Mutations in a minibinder to a gammaproteobacterial cupin domain-containing protein

The starting design is a 72-residue minibinder that sits along an exposed strand edge of its target, a cupin domain-containing protein from Gammaproteobacteria. All structures and outcomes here are computed, and none is measured.

Target sequence: MRSVAAACILLAMSSQGHGDDPTASREVLLDNPTVEVVRLTYPPGSESGIHSHDYPHRVAYVVKGGRLEMVPAGGETPPQTVELVEGQAVFLPAATHNIRNVGETEVVIIETEIK

Starting binder sequence: QRLRIRRARPVRLPLGSGAGPLYMYYFEFDDGTPLLIIVEPEDPDDPEEAFREAEEAAELAAEVIRALRRLR

The binder's second strand pairs with the target, forming backbone hydrogen bonds from Pro34, Leu36 and Ile38 to target Ala89 and Phe91. Its helix lies across the adjoining sheet, where binder Ala57, Leu60, Ala61, Val64, Ile65 and Leu68 cover target Phe91, Ile114, Val59, Thr112, Tyr61 and Ile110. Binder loop residue Leu22 rests on target Pro93. Each round mutates the incumbent, the best binder so far, which is initially the starting design.

Round 1. Mutating Gly18 to Leu and Leu35 to Ala improves predicted affinity. Loop position 18 has no stable target contact before or after, and shortening strand residue 35 nearly removes its contact with target Ala89. Elsewhere, binder Pro34 gains target Gln88 and binder Leu60 gains target His57, so the benefit may be indirect. Both mutations are carried forward.

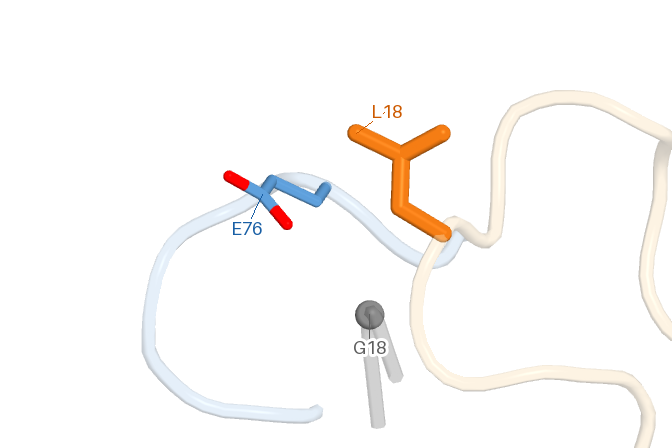
Gly18 to Leu near target Glu76, with the old binder laid onto the new pose; in close-ups the old side chain is gray, the new one orange and target residues blue. Throughout, dashed lines are the polar contacts of just the one model drawn; the description keeps to bonds found in a majority of the models.

Round 2. Against the incumbent, the variant with Phe29 to Ala, Ala35 to Gly and Leu36 to Ala loses heavily on predicted affinity. No reliable placement is found. Binder Leu36 had packed against target Val82 and Val90, while Phe29 only grazed target Ala89. Stripping these side chains and putting flexible glycine in the pairing strand may destabilize the binder's sheet.

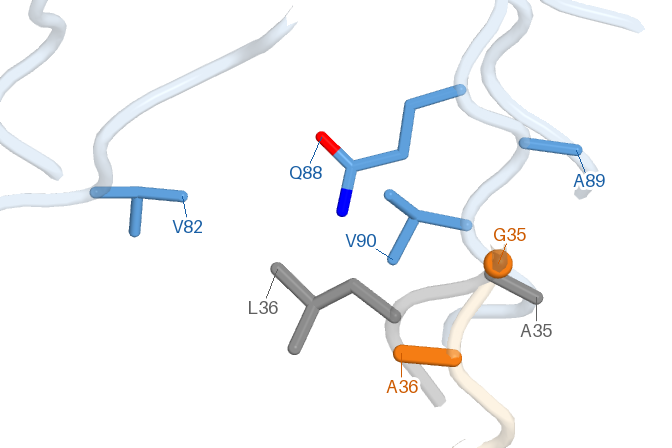
Leu36 to Ala and Ala35 to Gly, with target Val82, Gln88, Ala89 and Val90.

Round 3. If Gly16 to Phe, Leu22 to Asn and Leu68 to Lys are introduced, predicted binding is severely impaired. The model cannot settle on a complex. Binder Gly16 had no lasting contact and Leu22 only brushed target Pro93, but Leu68 lay against target Tyr61 and Ile110. A charge on that hydrophobic patch is a plausible cause, though it is not tested alone.

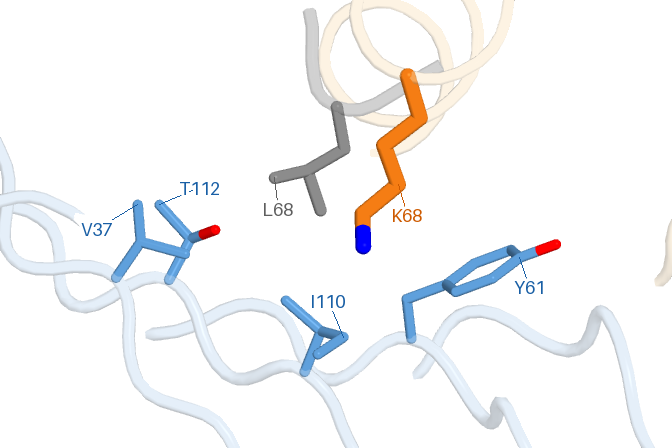
Leu68 to Lys, with target Val37, Tyr61, Ile110 and Thr112.

Round 4. Changing Ser17 to His, Leu36 to Gln and Val64 to Thr greatly weakens predicted affinity. The pose becomes uncertain. Binder Ser17 was marginal, just reaching target Thr77, whereas Leu36 covered target Val82 and Val90, and Val64 covered target Val59 and Thr112. Threonine resembles valine in shape, but its hydroxyl may be costly to bury there.

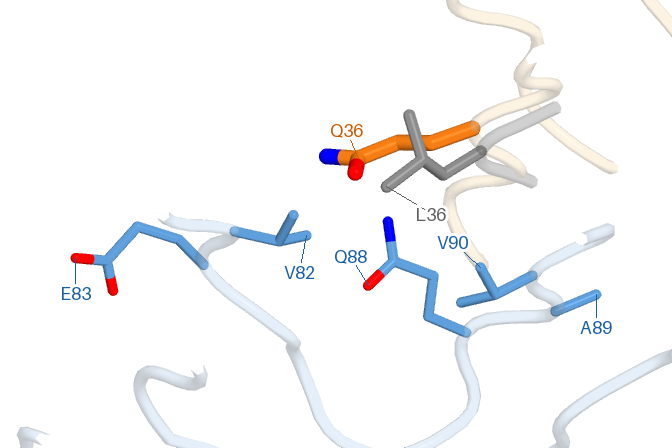
Leu36 to Gln laid onto the earlier pose, with target Val82, Gln88, Ala89 and Val90.

Round 5. The variant with Phe29 to Met, Ala57 to Leu and Val64 to Ser falls far behind the incumbent on predicted affinity. It has no dependable docking position. Leucine may crowd target Phe91, which the small Ala57 had touched, while serine offers less nonpolar surface to target Val59 and Thr112. Replacing the ring at 29 could also disturb the binder's fold.

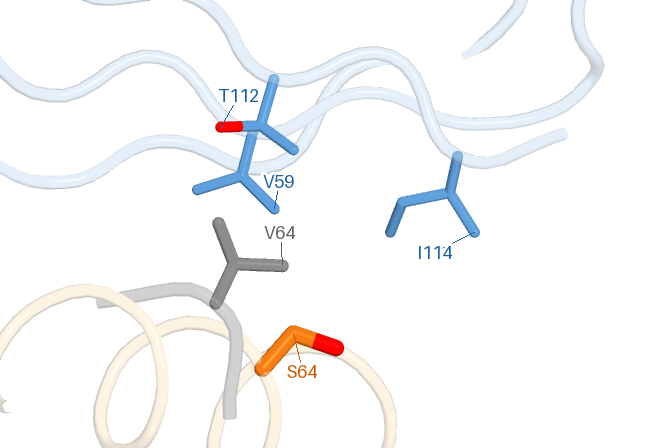
Val64 to Ser, with target Val59, Thr112 and Ile114.

Round 6. With Leu60 to Glu, Val64 to Ala and Leu71 to Ser, predicted binding is much impaired. The complex is again poorly defined. Binder Leu71 made no consistent contact, but Leu60 met target His57 and Ile114, and Val64 met target Val59 and Thr112. Charging one and shrinking the other probably erodes the helix's hydrophobic face.

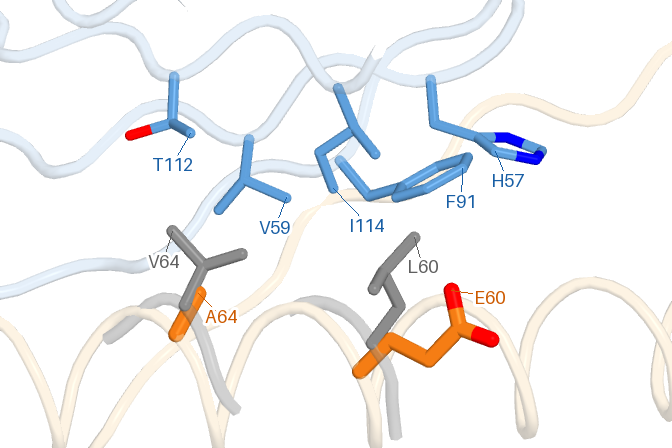
Leu60 to Glu and Val64 to Ala laid onto the earlier pose, with target His57, Val59, Phe91, Thr112 and Ile114.

Round 7. Mutating Leu18 to Met, Ala35 to Leu and Leu36 to His strengthens predicted affinity. The restored Leu35 packs against target Ala89, while Met18 has no settled contact. His36 keeps the backbone bonds to target Ala89 and Phe91 but gives up leucine's packing on target Val82 and Val90. Binder Ile38 gains target Val90 and binder Ala61 gains target Phe91, while Leu60 leaves target His57. The binder may be seated better, but no single mutation can be credited. All three are carried forward.

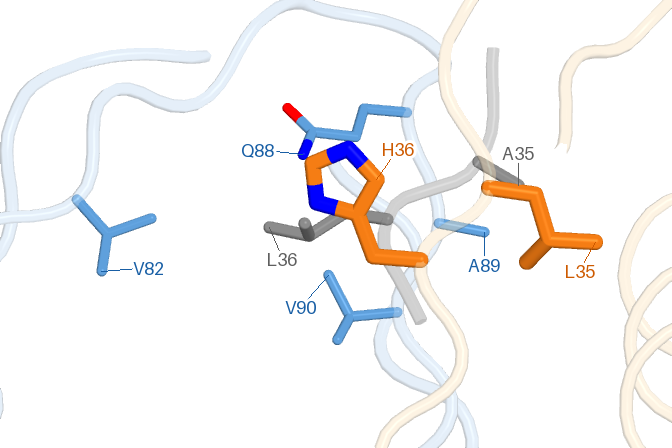
Leu36 to His and Ala35 to Leu, with target Val82, Gln88, Ala89 and Val90.

Round 8. Against the incumbent, the variant with Leu15 to Gln, Ala19 to Phe and Pro34 to Gly loses by a wide margin on predicted affinity. Its placement is unresolved. Loop residues 15 and 19 had little or no contact, whereas Pro34 packed against target Gln88 and bonded to the backbone of target Ala89. Glycine removes the ring and may loosen this end of the pairing strand.

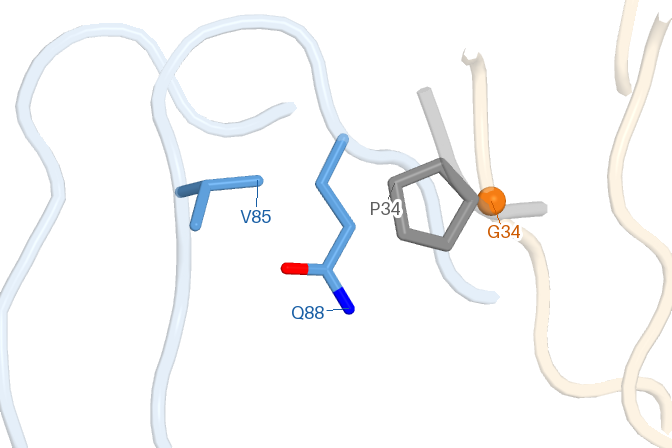
Pro34 to Gly laid onto the earlier pose, with target Val85 and Gln88.

Round 9. If Gly16 to Asn, Leu22 to Tyr and Leu68 to Trp are introduced, predicted binding is impaired. Asn16 skims target Pro72, Ala95 and Thr96 as well as Thr77, and Tyr22 keeps the contact with target Pro93. Trp68 retains target Tyr61 and Ile110 and also reaches target Leu29. The broader contact brings no net benefit, and the contacts do not explain the loss.

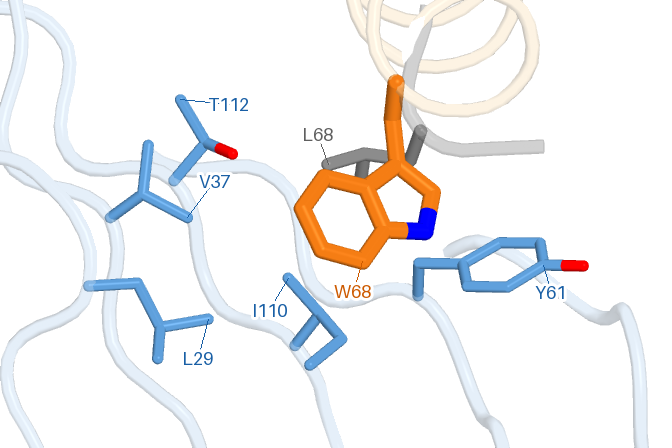
Leu68 to Trp, with target Leu29, Val37, Tyr61, Ile110 and Thr112.

Round 10. Changing Ile37 to Met and Leu68 to Trp sharply weakens predicted affinity. No trustworthy pose emerges. Since Trp68 still allowed docking in round 9, suspicion falls on Met37 or the combination. Binder Ile37 had packed against target Phe91, and methionine lacks the branching near the backbone that favors a strand.

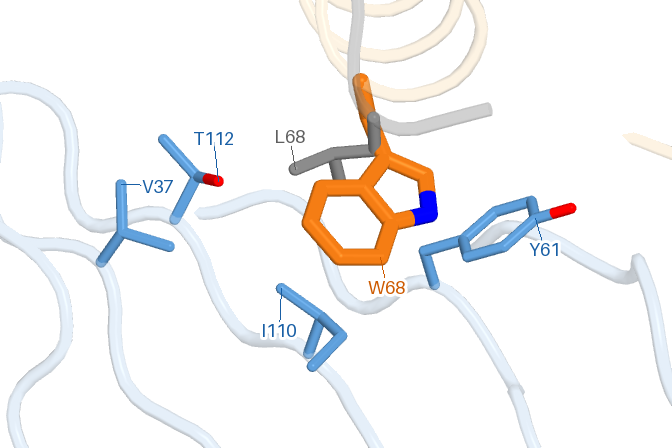
Leu68 to Trp, with target Val37, Tyr61, Ile110 and Thr112.

Round 11. The variant with Thr33 to Val, Glu40 to Asp and Leu68 to Thr roughly ties the incumbent on predicted affinity. Val33 sits more closely against target Gly87, position 40 stays free of stable contacts, and Thr68 still meets target Tyr61 and Ile110. Binder His36 gains target Val90 and binder Arg72 gains target Tyr61, while Val39 loses target Phe91. Position 68 appears to tolerate a smaller, uncharged residue. The incumbent is retained.

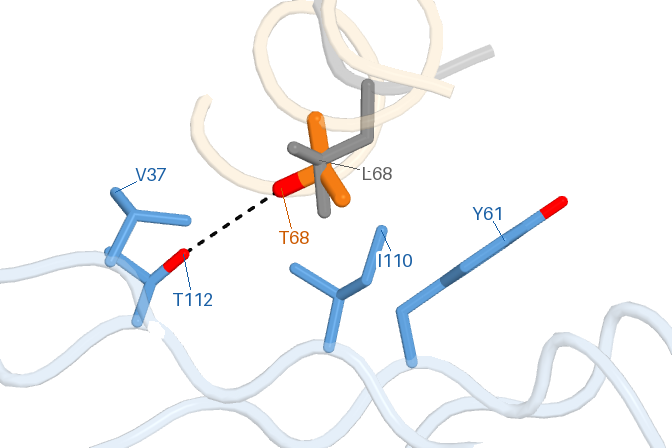
Leu68 to Thr, with target Val37, Tyr61, Ile110 and Thr112.

Round 12. With Ala19 to Leu, Ala57 to Val and Ala61 to Met, predicted binding deteriorates greatly. The binder cannot be placed with confidence. Ala19 had no regular contact, but both helix alanines lay against target Phe91, and Ala61 also against target Val59. Larger side chains probably hold the helix away from the sheet.

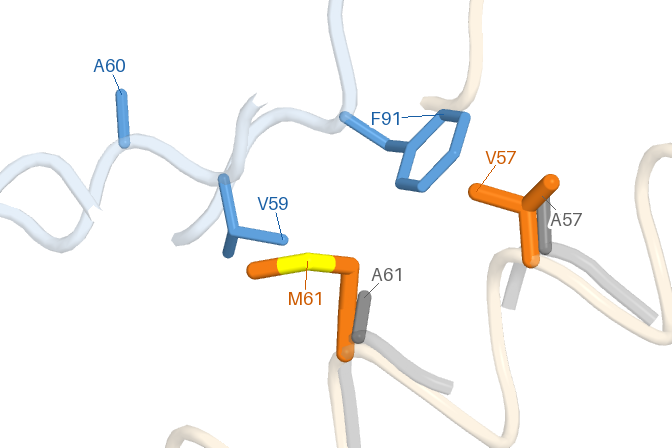
Ala61 to Met and Ala57 to Val laid onto the earlier pose, with target Val59, Ala60 and Phe91.

Round 13. Mutating Pro14 to Arg and His36 to Leu weakens predicted affinity. Pro14 only grazed target Thr77 and Gln80, whereas Arg14 forms a hydrogen bond to Gln80 involving the backbone. Leu36 keeps the strand pairing and adds packing on target Val90. These added contacts do not account for the decline; loss of the loop's rigid proline or of the histidine may.

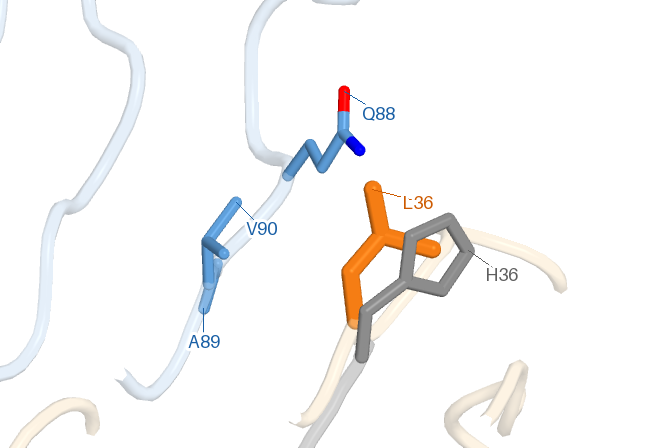
His36 to Leu, with target Gln88, Ala89 and Val90.

Round 14. Against the incumbent, the variant with Pro34 to Ile, Ile37 to Thr and Val64 to Leu loses badly on predicted affinity. It yields no convincing complex. The original residues packed against target Gln88, Phe91, and Val59 with Thr112, respectively. Threonine brings a hydroxyl toward the aromatic ring, and leucine may overfill the space at 64, but the effects cannot be separated.

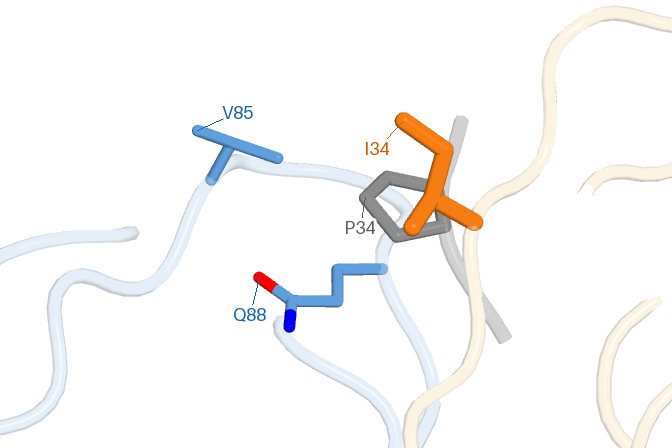
Pro34 to Ile laid onto the earlier pose, with target Val85 and Gln88.

Round 15. If Leu15 to Pro and Val39 to Ile are introduced, predicted binding improves. Leu15 brushed target Pro72 and Thr77, and Pro15 brushes only Thr77. Ile39 stays on target Phe91 with an extra carbon. Binder Ile38, Ala61 and Ile65 lose contacts with target Leu92, Phe91 and Val59, respectively. A stiffer loop or a closer fit at 39 could explain the gain, though the contacts do not establish either. Both mutations are carried forward.

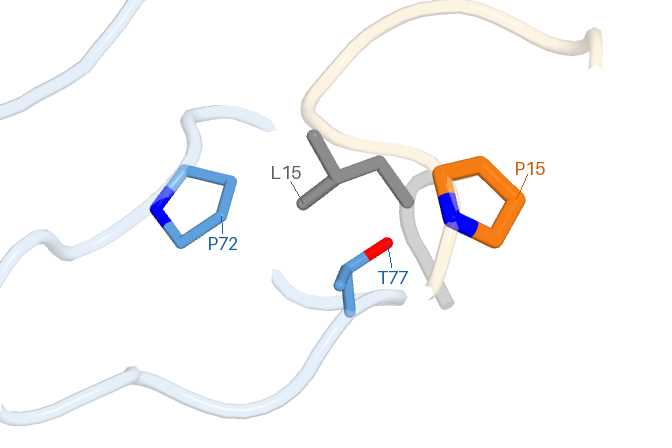
Leu15 to Pro, with target Pro72 and Thr77.

Round 16. Changing Leu22 to Glu, His36 to Leu and Ala57 to Gly greatly reduces predicted affinity. Glu22 retains only faint contact with target Pro93, as does Gly57 with target Phe91. Leu36 again adds target Val90 and keeps its backbone bonds. Weaker packing at two nonpolar sites probably contributes, and glycine may also destabilize the helix.

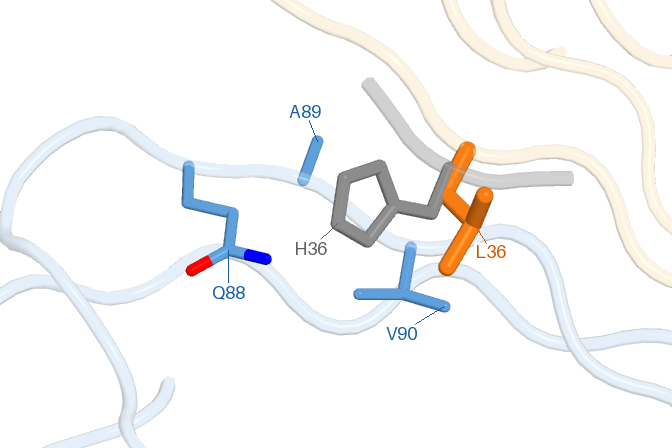
His36 to Leu, with target Gln88, Ala89 and Val90.

Round 17. The variant with Ile37 to Val, Leu60 to Ile and Ile65 to Val beats the incumbent on predicted affinity. Val37 remains on target Phe91, and position 60 shifts from target Ile114 to that same ring. Val65 keeps target Tyr61 but releases Ala89. Binder Ala61 regains target Phe91, while Leu35 loses target Ala89 and Ile38 loses target Val90. These modest hydrophobic changes may let the binder close more snugly around target Phe91. All three are carried forward.

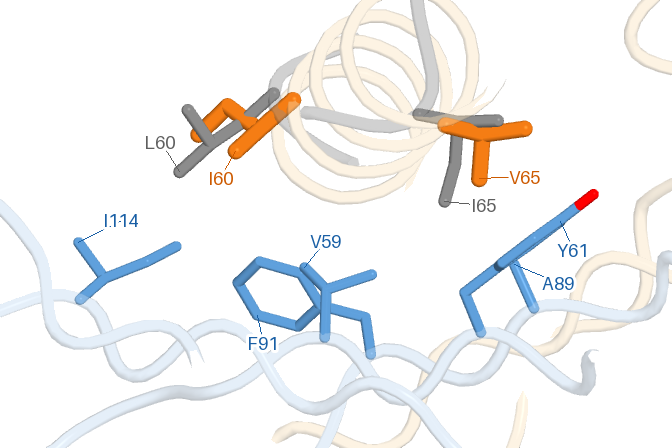
Ile65 to Val and Leu60 to Ile, with target Val59, Tyr61, Ala89, Phe91 and Ile114.

Round 18. With Phe29 to Tyr and His36 to Leu, predicted binding is impaired. Position 29 loses its packing on target Ala89, perhaps because the hydroxyl fits poorly. Leu36 adds target Val90, and binder Leu35 and Ile38 gain target Ala89 and Leu92. However, binder Met18, Leu22 and Ala61 lose target Ala94, Pro93 and Phe91, respectively, which suggests a less favorable seating.

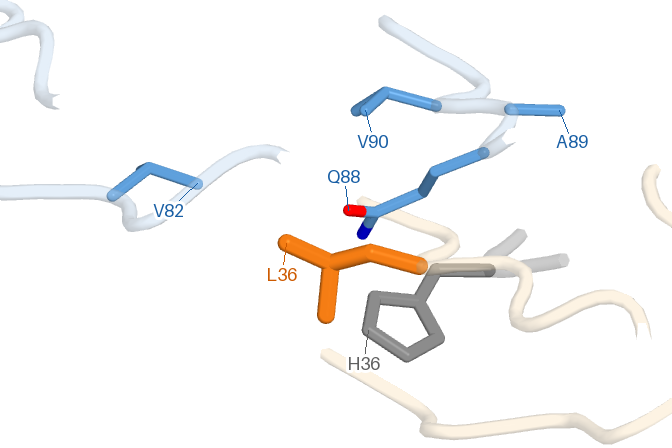
His36 to Leu, with target Val82, Gln88, Ala89 and Val90.

Round 19. Mutating Phe29 to Gln, Ile60 to Pro and Val65 to Ile drastically weakens predicted affinity. No pose is well supported. Ile65, facing target Tyr61, was tolerated in earlier incumbents, so the other mutations are likelier causes. Glutamine replaces the ring against target Ala89, and proline probably kinks the helix where it meets target Phe91.

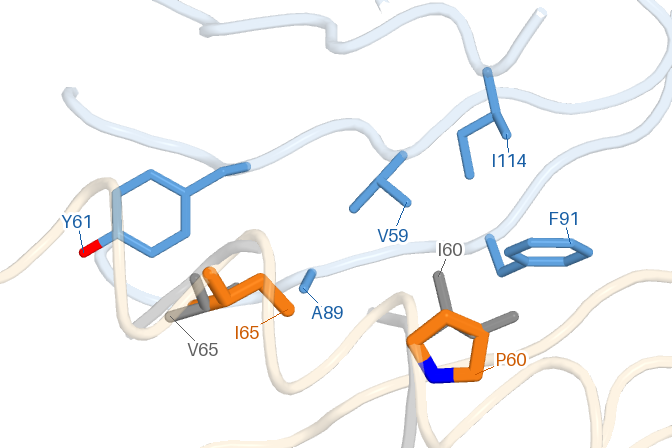
Val65 to Ile and Ile60 to Pro, with target Val59, Tyr61, Ala89, Phe91 and Ile114.

The best design overall comes from round 17, with a confidently modelled interface and far better predicted binding than the start. It carries Leu15 to Pro, Gly18 to Met, Leu36 to His, Ile37 to Val, Val39 to Ile, Leu60 to Ile and Ile65 to Val.

Final binder sequence: QRLRIRRARPVRLPPGSMAGPLYMYYFEFDDGTPLHVIIEPEDPDDPEEAFREAEEAAEIAAEVVRALRRLR

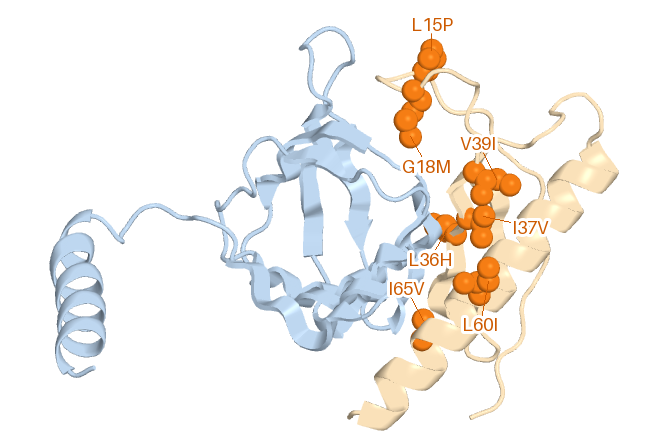
The whole final complex, with the target pale blue, the binder pale orange and side chains that differ from the start as orange spheres.

The predictions favor a binder that pairs with the backbone of target Ala89 and Phe91, through positions 34, 36 and 38, and surrounds the Phe91 ring with compact hydrophobic residues. Binder Val37, Ile39, Ala57, Ile60 and Ala61 form that enclosure. Further along the helix, Val64 suits target Val59 and Thr112, while Val65 and Leu68 cover target Tyr61, to which binder Arg69 adds a hydrogen bond. At the margins, binder Pro34 fits against target Val85 and Gln88, Phe29 against target Ala89, and Met18 and Leu22 against target Pro93. Histidine appears preferable at 36, since every return to leucine accompanies a predicted loss despite extra packing.

Because mutations always come in groups, the cautions are inferences. The predictions disfavor changing the size of binder Ala57, enlarging Ala61, and replacing Phe29, Pro34 or Val64. They also disfavor charge at 22, 60 or 68, tryptophan at 68, methionine or threonine at 37, and glycine or proline within the helix. Close fit around target Phe91 appears to matter more than additional contacts.